Designing a minibinder for a Paracoccaceae RNase NYN domain-containing protein

Target sequence: MLVWGLLEAARRRGRAKSWVVLDGSNVMHWRDNSPRLETLREVIAACRKLGFETGVVFDANAGYKLFDRYVDDAEFARLLRLPVAQVLVVARGEPADPIILSAARDQGARIVTNDRYLDWHARFPEAAAPGHLIRGGYRAGALWLAPRE

Starting binder: EEELREFLLRLYSRIIQRLYRYFRRNPEDEEDPGLRIVIEFALANFAKFRKEGASIRRLRRQFDNFAEYLEDNFPPEDRDYLREVFEEFFER

A model of the two together, with the target as the first chain:
């Protein structure tokens, strides 16, 4: 019963919104190759303008790079104005890539990142598929996003 | 307390793993990428909490945040269903 009820709720939700997964530790460096919280905010806003909600994943060092201290999921969620359920800081010593790739698997969501995930293609062949990864950066101070071909 | 901490970890784990198994059972039938993302993040947090030995306060906060998200994003009738699952795990 529980499983059926949640499947029905998931089906109703799938009709309403599209989603992407942001590789937060990658995206935060897009502007001038420098870690910035504002870059994350700008990319989230750009995704929303395109009709996408976001789940954001950080490695455990992201807070150190941005603020010289550990920052957890709840604090990143507050800083990014996202529900905490949509933000993950992976455990210390664990890679973020397999969680990002697993969360975006199948036909569900695409990944916003400049990482190609080359080491993971055997397990996640979709990472090499056209359009699964969405690249981006800044040109003349303006953010751009584009599917990786 | 340690017993409450262990109980919350078991409950959180069982609910999340049951949902995960259900949505991964037929990958081509998965229709809500948002719910899949949230479930995947919840499973990763469970593994993190076990590895790090999370405090009871942190476990309760994570459980409350997950429950709040479900309430905000599911119709009221689905909340009764989720409450039934929680009560089932409380009875064990």
């Amino acid at each position: 019963m529980l499983v059926w009820g949640l499947l029905e709720a998931a089906r109703r939700r799938g009709r309403a919104k599209s989603w992407v997964v942001l590789d937060g530790s990658n995206v935060m460096h897009w502007r001038d190759n420098s870690p910035r919280l504002e870059t994350l905010r700008e990319v989230i806003a750009a995704c929303r303008k395109l009709g996408f909600e976001t789940g954001v994943v950080f490695d455990a060092n992201a807070g150190y790079k941005l603020f010289d201290r550990y920052v957890d999921d709840a604090e990143f969620a507050r800083l990014l104005r996202l529900p905490v359920a949509q933000v993950l800081v992976v455990a210390r010593g664990e890679p973020a890539d397999p969680i990002i790739l697993s969360a975006a698997r199948d036909q569900g969501a695409r990944i916003v990142t400049n990482d190609r995930y080359l080491d993971w293609h055997a397990r996640f062949p979709e990472a090499a598929a056209p359009g699964h990864l969405i690249r981006g950066g800044y040109r003349a101070g303006a953010l751009w996003l584009a599917p990786r071909e | 307390e340690e017993e409450l901490r262990e109980f919350l970890l078991r409950l959180y784990s069982r609910i999340i793993q049951r949902l995960y198994r259900y949505f991964r059972r037929n990958p081509e039938d998965e229709e809500d990428p948002g719910l899949r993302i949230v479930i995947e993040f919840a499973l990763a947090n469970f593994a993190k909490f076990r590895k790090e030995g999370a405090s009871i306060r942190r476990l309760r906060r994570q459980f409350d945040n997950f429950a709040e998200y479900l309430e905000d994003n599911f119709p009221p009738e689905d909340r009764d269903y989720l409450r039934e699952v929680f009560e089932e795990f409380f009875e064990r």

All structures and binding effects described here are computed predictions, and none has been measured.

Would you keep or drop a binder carrying Arg24→Lys + Arg61→His + Tyr69→Gly + Leu82→Ala?

Prediction: Drop it; binding suffers badly against the incumbent, the best design so far. Tyr69, in the binder's third helix, rests on target Pro83, Ala85 and Gln86 and hydrogen-bonds to Gln86. Glycine has no side chain for either job. That is a plausible cause, though the swaps are not tested separately.

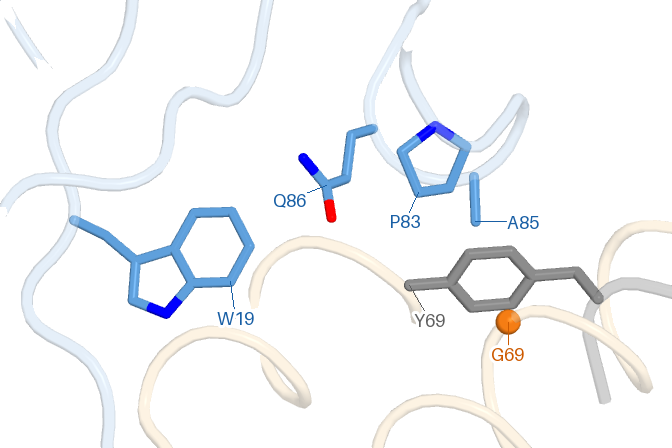
Tyr69→Gly near target Pro83, Ala85 and Gln86, with the old side chain gray, the new residue orange and the target's residues blue. In every panel, a dashed line is a polar contact in that particular model; the discussion ignores those that don't recur across predictions.

What does Tyr22→Met + Ile37→Leu + Phe41→Thr + Lys48→Arg do to the strength of the complex?

Prediction: It weakens it greatly, leaving no reliable bound structure. In the binder's second helix, Ile37 meets target Trp19, Val21 and Ala103, while Phe41 covers target Gly55 to Val57 and Gln86 to Leu88. Small, polar threonine probably cannot replace the ring on this largely hydrophobic patch.

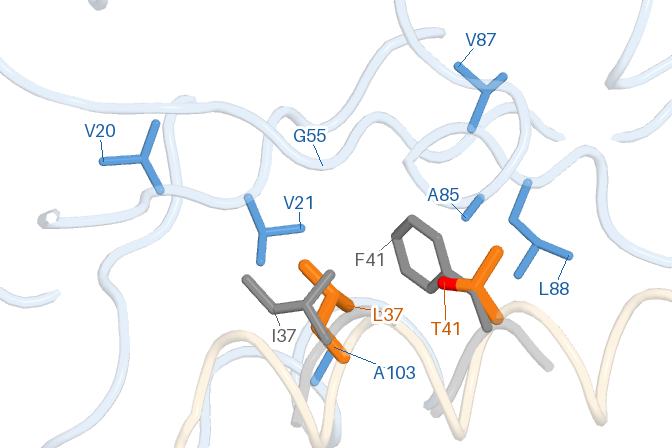
Phe41→Thr and Ile37→Leu beside target Val21, Gly55, Val87 and Leu88.

How does Glu31→Asn + Arg58→Ile alter the way the binder recognises the target?

Prediction: Recognition worsens sharply. Binder Glu31, in a loop, has no lasting target contact, and Arg58, in the third helix, only grazes target Asp73. Losing a positive charge near an acid may matter, but the contacts do not explain so large a drop.

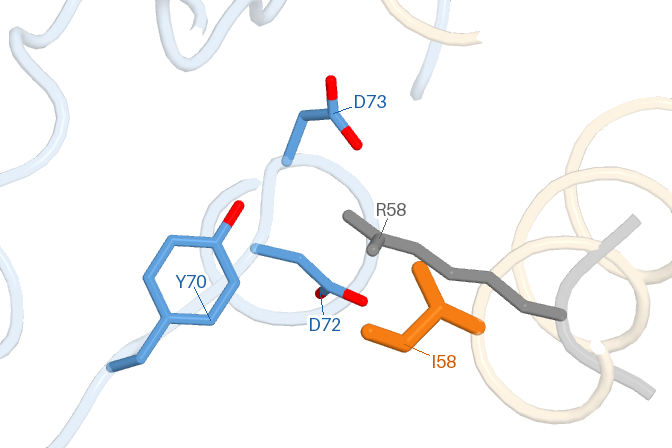
Arg58→Ile near target Tyr70, Asp72 and Asp73.

Should I worry about what Arg24→Ser + Glu31→Asp + Gly34→Ala + Phe74→Tyr does to binding?

Prediction: Yes, it gets much worse. Of these binder residues, only the loop's Gly34 reaches the target, brushing Trp19, so the contacts leave the cause unclear.

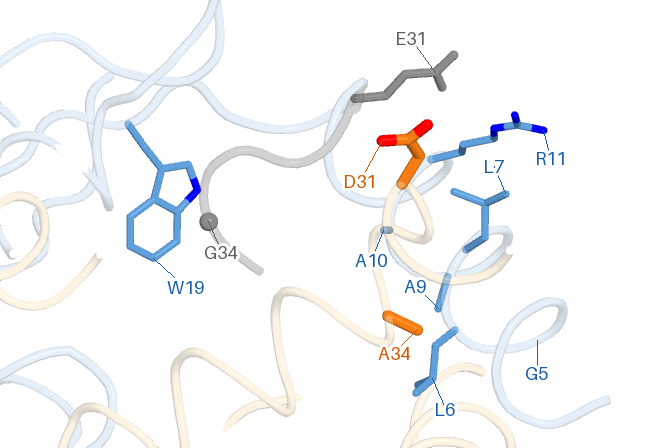
Glu31→Asp and Gly34→Ala with target Leu6, Ala10 and Trp19.

What is Tyr22→Thr + Lys48→Pro + Asn65→Ile + Phe74→Gln likely to do to binding?

Prediction: Diminish it severely. Binder Lys48 forms a salt bridge with target Asp73, hydrogen-bonds to the Val89 backbone and lies against Ala91. Proline removes the charge and may kink the second helix. Binder Asn65, which touches target Val84, also changes, so blame cannot be assigned.

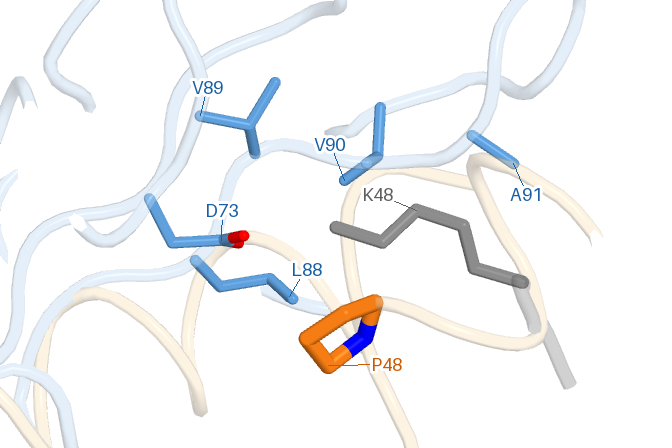
Lys48→Pro near target Asp73, Val89 and Ala91.

Would you keep the Tyr22→Trp + Ala44→Phe variant or drop it?

Prediction: Drop it; binding falls steeply. Binder Ala44, in the second helix, sits against target Leu88 and Ile99, where a ring may not fit. Binder Tyr22 has no stable target contact, but replacing it could disturb the fold.

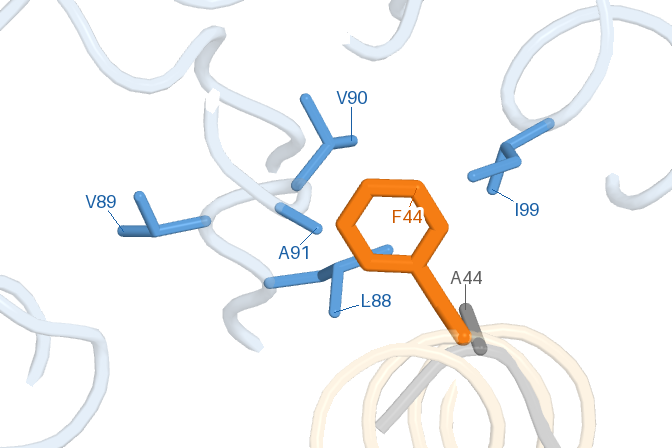
Ala44→Phe beside target Leu88 and Ile99.

What does Phe23→Met + Gly34→Ile + Phe41→Trp + Ala44→Leu do to the strength of the complex?

Prediction: It weakens it markedly. Binder Phe41 and Ala44 both touch target Leu88, and enlarging them together may overcrowd the site. Variants with either a smaller or a larger residue at 41 fare poorly, suggesting a close fit, though both carry other swaps.

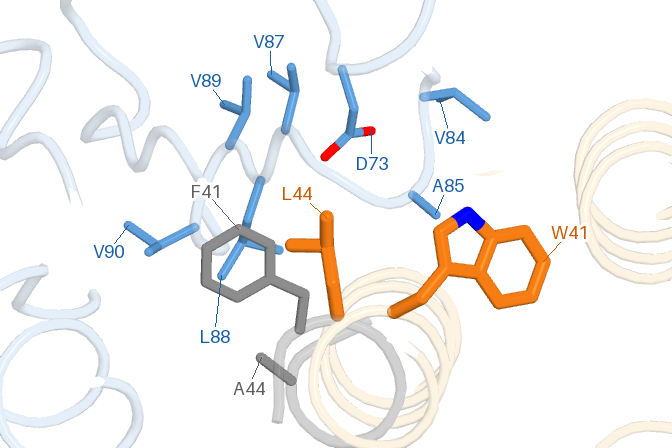
Phe41→Trp and Ala44→Leu near target Ala85, Val87 and Leu88.

How does Ala44→Pro + Tyr69→Phe + Pro75→Val + Tyr81→Phe alter recognition of the target?

Prediction: Recognition becomes far poorer. Phenylalanine keeps the ring at binder position 69 but lacks the hydroxyl that presumably bonds to target Gln86. Proline at 44 may also distort the helix that carries much of the interface.

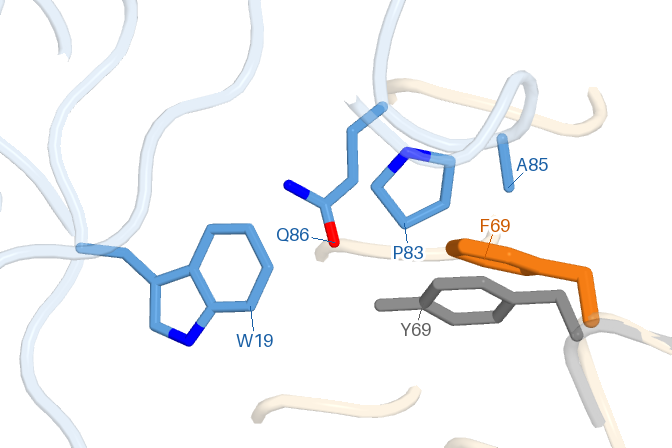
Tyr69→Phe beside target Pro83, Ala85 and Gln86.

Is Arg18→Glu + Pro27→Ala + Ile37→Val + Val38→Leu a cause for concern?

Prediction: Yes, binding deteriorates greatly. Valine shortens binder position 37, which reaches target Trp19, Val21 and Ala103, while leucine enlarges position 38 against target Ala85. Shape may matter as much as hydrophobicity here, though the other two swaps could contribute.

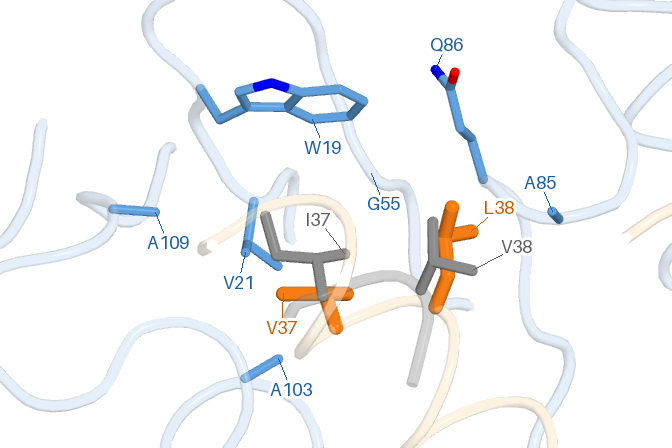
Ile37→Val and Val38→Leu near target Trp19, Val21, Ala85 and Ala103.

What is Glu40→Lys + Asp80→Glu likely to do to binding?

Prediction: Enhance it greatly, making this step's variant the incumbent. Binder Glu40, in the second helix, lies against target Ser102 and Ala103 and hydrogen-bonds to Ser102. Lysine keeps the packing and adds a salt bridge to target Asp106, plausibly turning repulsion into attraction.

The binder also shifts: its Tyr20 hydrogen-bonds to target Asp106, its Arg36 meets target Asp106 and Gln107, and its Ala44 leaves target Ile99. Position 80 has no lasting target contact before or after, so the lysine is the likelier cause, though it is not tested alone.

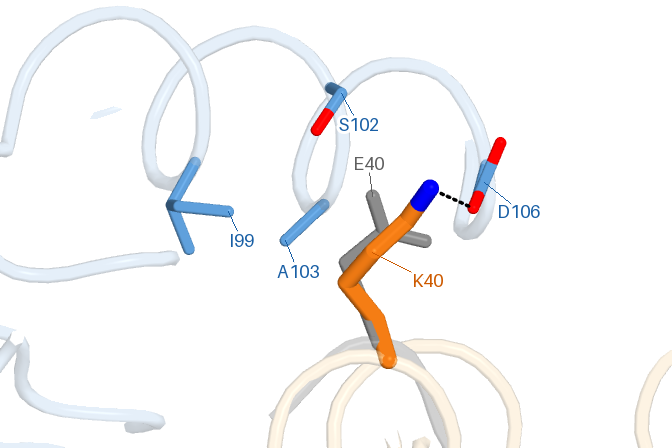
Glu40→Lys with target Ser102, Ala103 and Asp106.

Would you keep the Tyr20→Gln + Arg24→Tyr + Gly34→Arg + Asn45→Arg variant or drop it?

Prediction: Keep it; binding improves, and all four swaps pass into the new incumbent. Binder Asn45, in the second helix, only skims the target. The longer, charged arginine forms a salt bridge with target Asp73 and hydrogen-bonds to the backbone of Val84 and Val87.

In the binder's first helix, Gln20 gives up the hydrogen bond and packing with target Asp106, and Tyr24 takes over both. Binder Arg34 makes a backbone hydrogen bond to target Gln107, and binder Arg36 and Lys40 add contacts with target Asp106. No single swap can claim the gain.

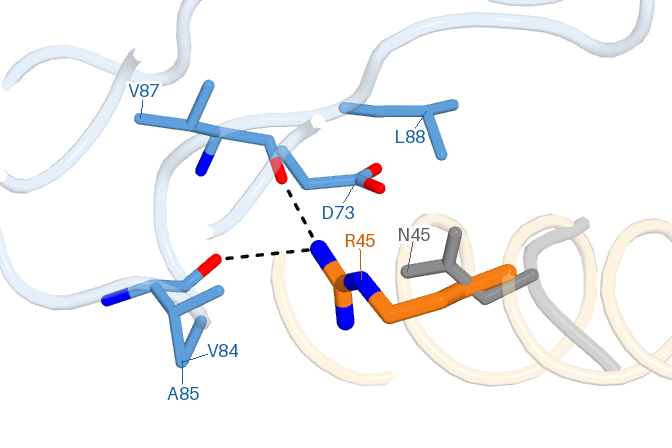
Asn45→Arg with target Asp73, Val84 and Val87.

What does Asp29→Val + Pro75→Leu do to the strength of the complex?

Prediction: It weakens it substantially. Both positions lie in binder loops, and the only direct loss is Pro75's faint touch on target Arg15. Elsewhere, binder Tyr24 and Arg36 lose their hydrogen bonds to target Asp106, while binder Pro33 and Lys40 gain packing on target Trp19 and Ile99, respectively. The loops may help position the interface from a distance.

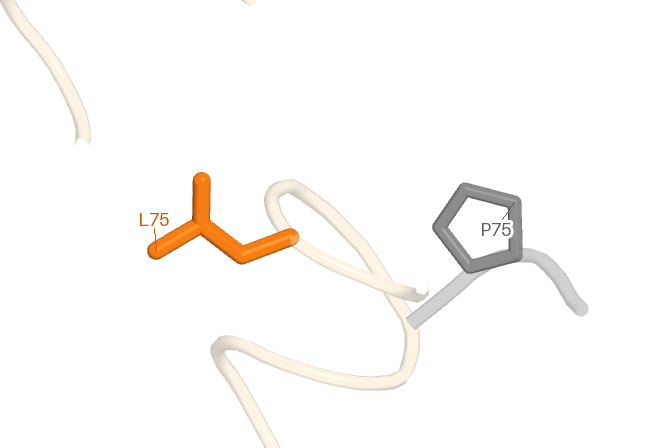
Pro75→Leu, with no target residue near enough to be drawn.

How does Arg45→Met + Glu77→Tyr alter the way the binder recognises the target?

Prediction: Recognition worsens drastically, with no dependable bound structure. Methionine cannot reproduce binder Arg45's salt bridge to target Asp73 or its hydrogen bonds to the target backbone. Tyrosine likewise removes the charge that pairs Glu77, in the binder's fourth helix, with target Arg15. Either loss could be responsible.

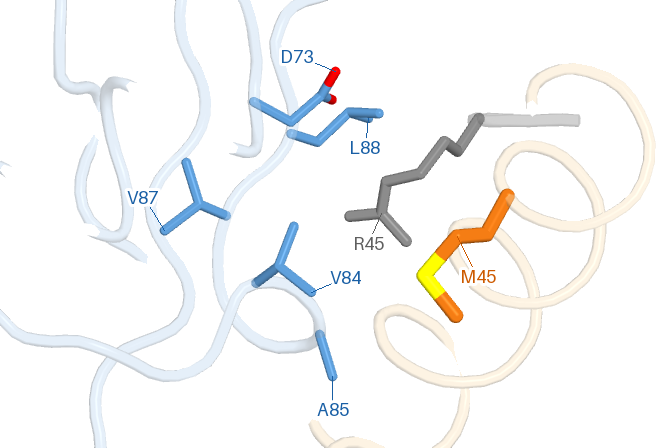
Arg45→Met near target Asp73, Val84 and Val87.

Should I worry about what Ile37→Leu + Lys40→Ala + Lys48→Arg + Arg58→Lys does to binding?

Prediction: Yes, it gets far worse. Alanine can keep neither binder Lys40's salt bridge to target Asp106 nor its hydrogen bond to Ser102. The other swaps look mild, but all alter contacts, including binder Arg58's salt bridge to target Asp72. Ile37→Leu and Lys48→Arg also appear together in an earlier poor variant, so they remain suspects.

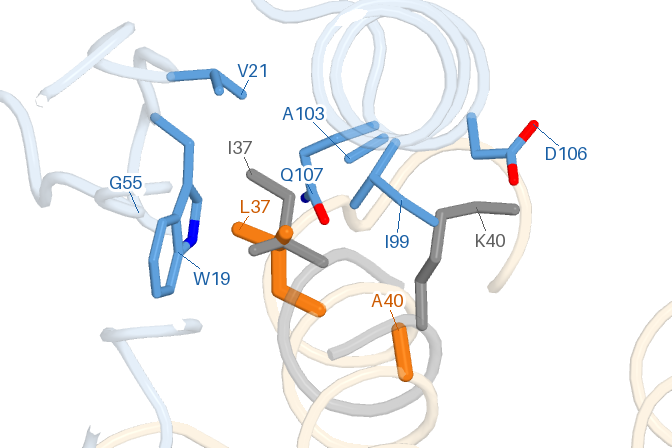
Ile37→Leu and Lys40→Ala near target Trp19, Val21, Ala103 and Asp106.

What is Glu31→Phe + Pro33→Arg likely to do to binding?

Prediction: Little or nothing, so the incumbent stays. In this binder loop, Phe31 gains packing against target Arg13, while position 33 trades packing on target Gln107 for a backbone hydrogen bond to it. An added contact need not bring a net gain.

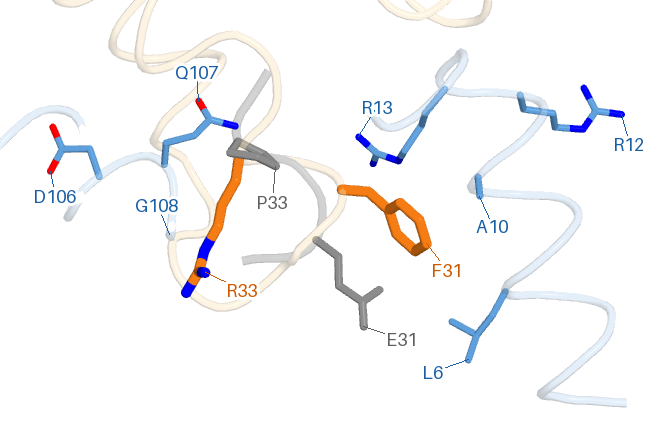
Pro33→Arg and Glu31→Phe with target Arg13 and Gln107.

The best design overall carries Tyr20→Gln + Arg24→Tyr + Gly34→Arg + Glu40→Lys + Asn45→Arg + Asp80→Glu. It is predicted to bind far better than the starting binder, with a confidently modelled interface.

Final binder: EEELREFLLRLYSRIIQRLQRYFYRNPEDEEDPRLRIVIKFALARFAKFRKEGASIRRLRRQFDNFAEYLEDNFPPEDREYLREVFEEFFER

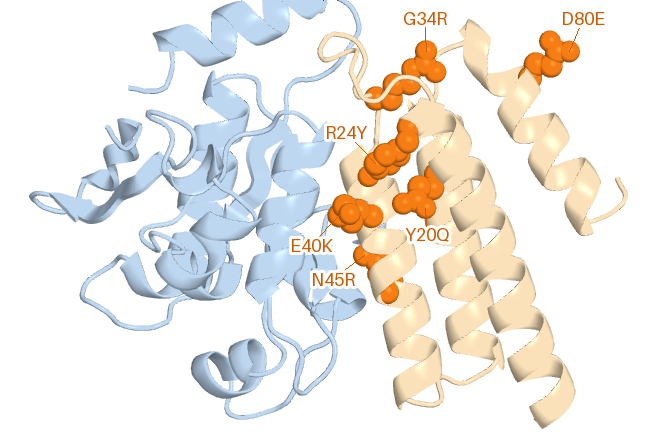
The whole final complex, with the target pale blue, the binder pale orange and side chains that differ from the start as orange spheres.

What does this target want from a binder? The predictions favor a closely fitted hydrophobic centre on the second helix: Ile37 against target Trp19, Val21 and Ala103, Phe41 across the target strands at Val56 and Val87, and a small Ala44 against target Leu88.

Around that centre, they favor long, positive side chains facing the target's acids: binder Lys40 with Asp106, Arg45 and Lys48 with Asp73, Lys51 with Glu94, and Arg58 with Asp72. Binder Glu77 supplies the opposite charge for target Arg15. Tyrosines at 24 and 69 both pack and hydrogen-bond, to target Asp106 and Gln86 respectively, while binder Arg34 and Arg36 bond through their backbones to target Gln107.

The predictions argue against resizing the central residues, putting proline in the second helix, removing paired charges or assuming that loops are free to change. Because every step combines swaps, these are inferences from patterns, and no single position is proven essential.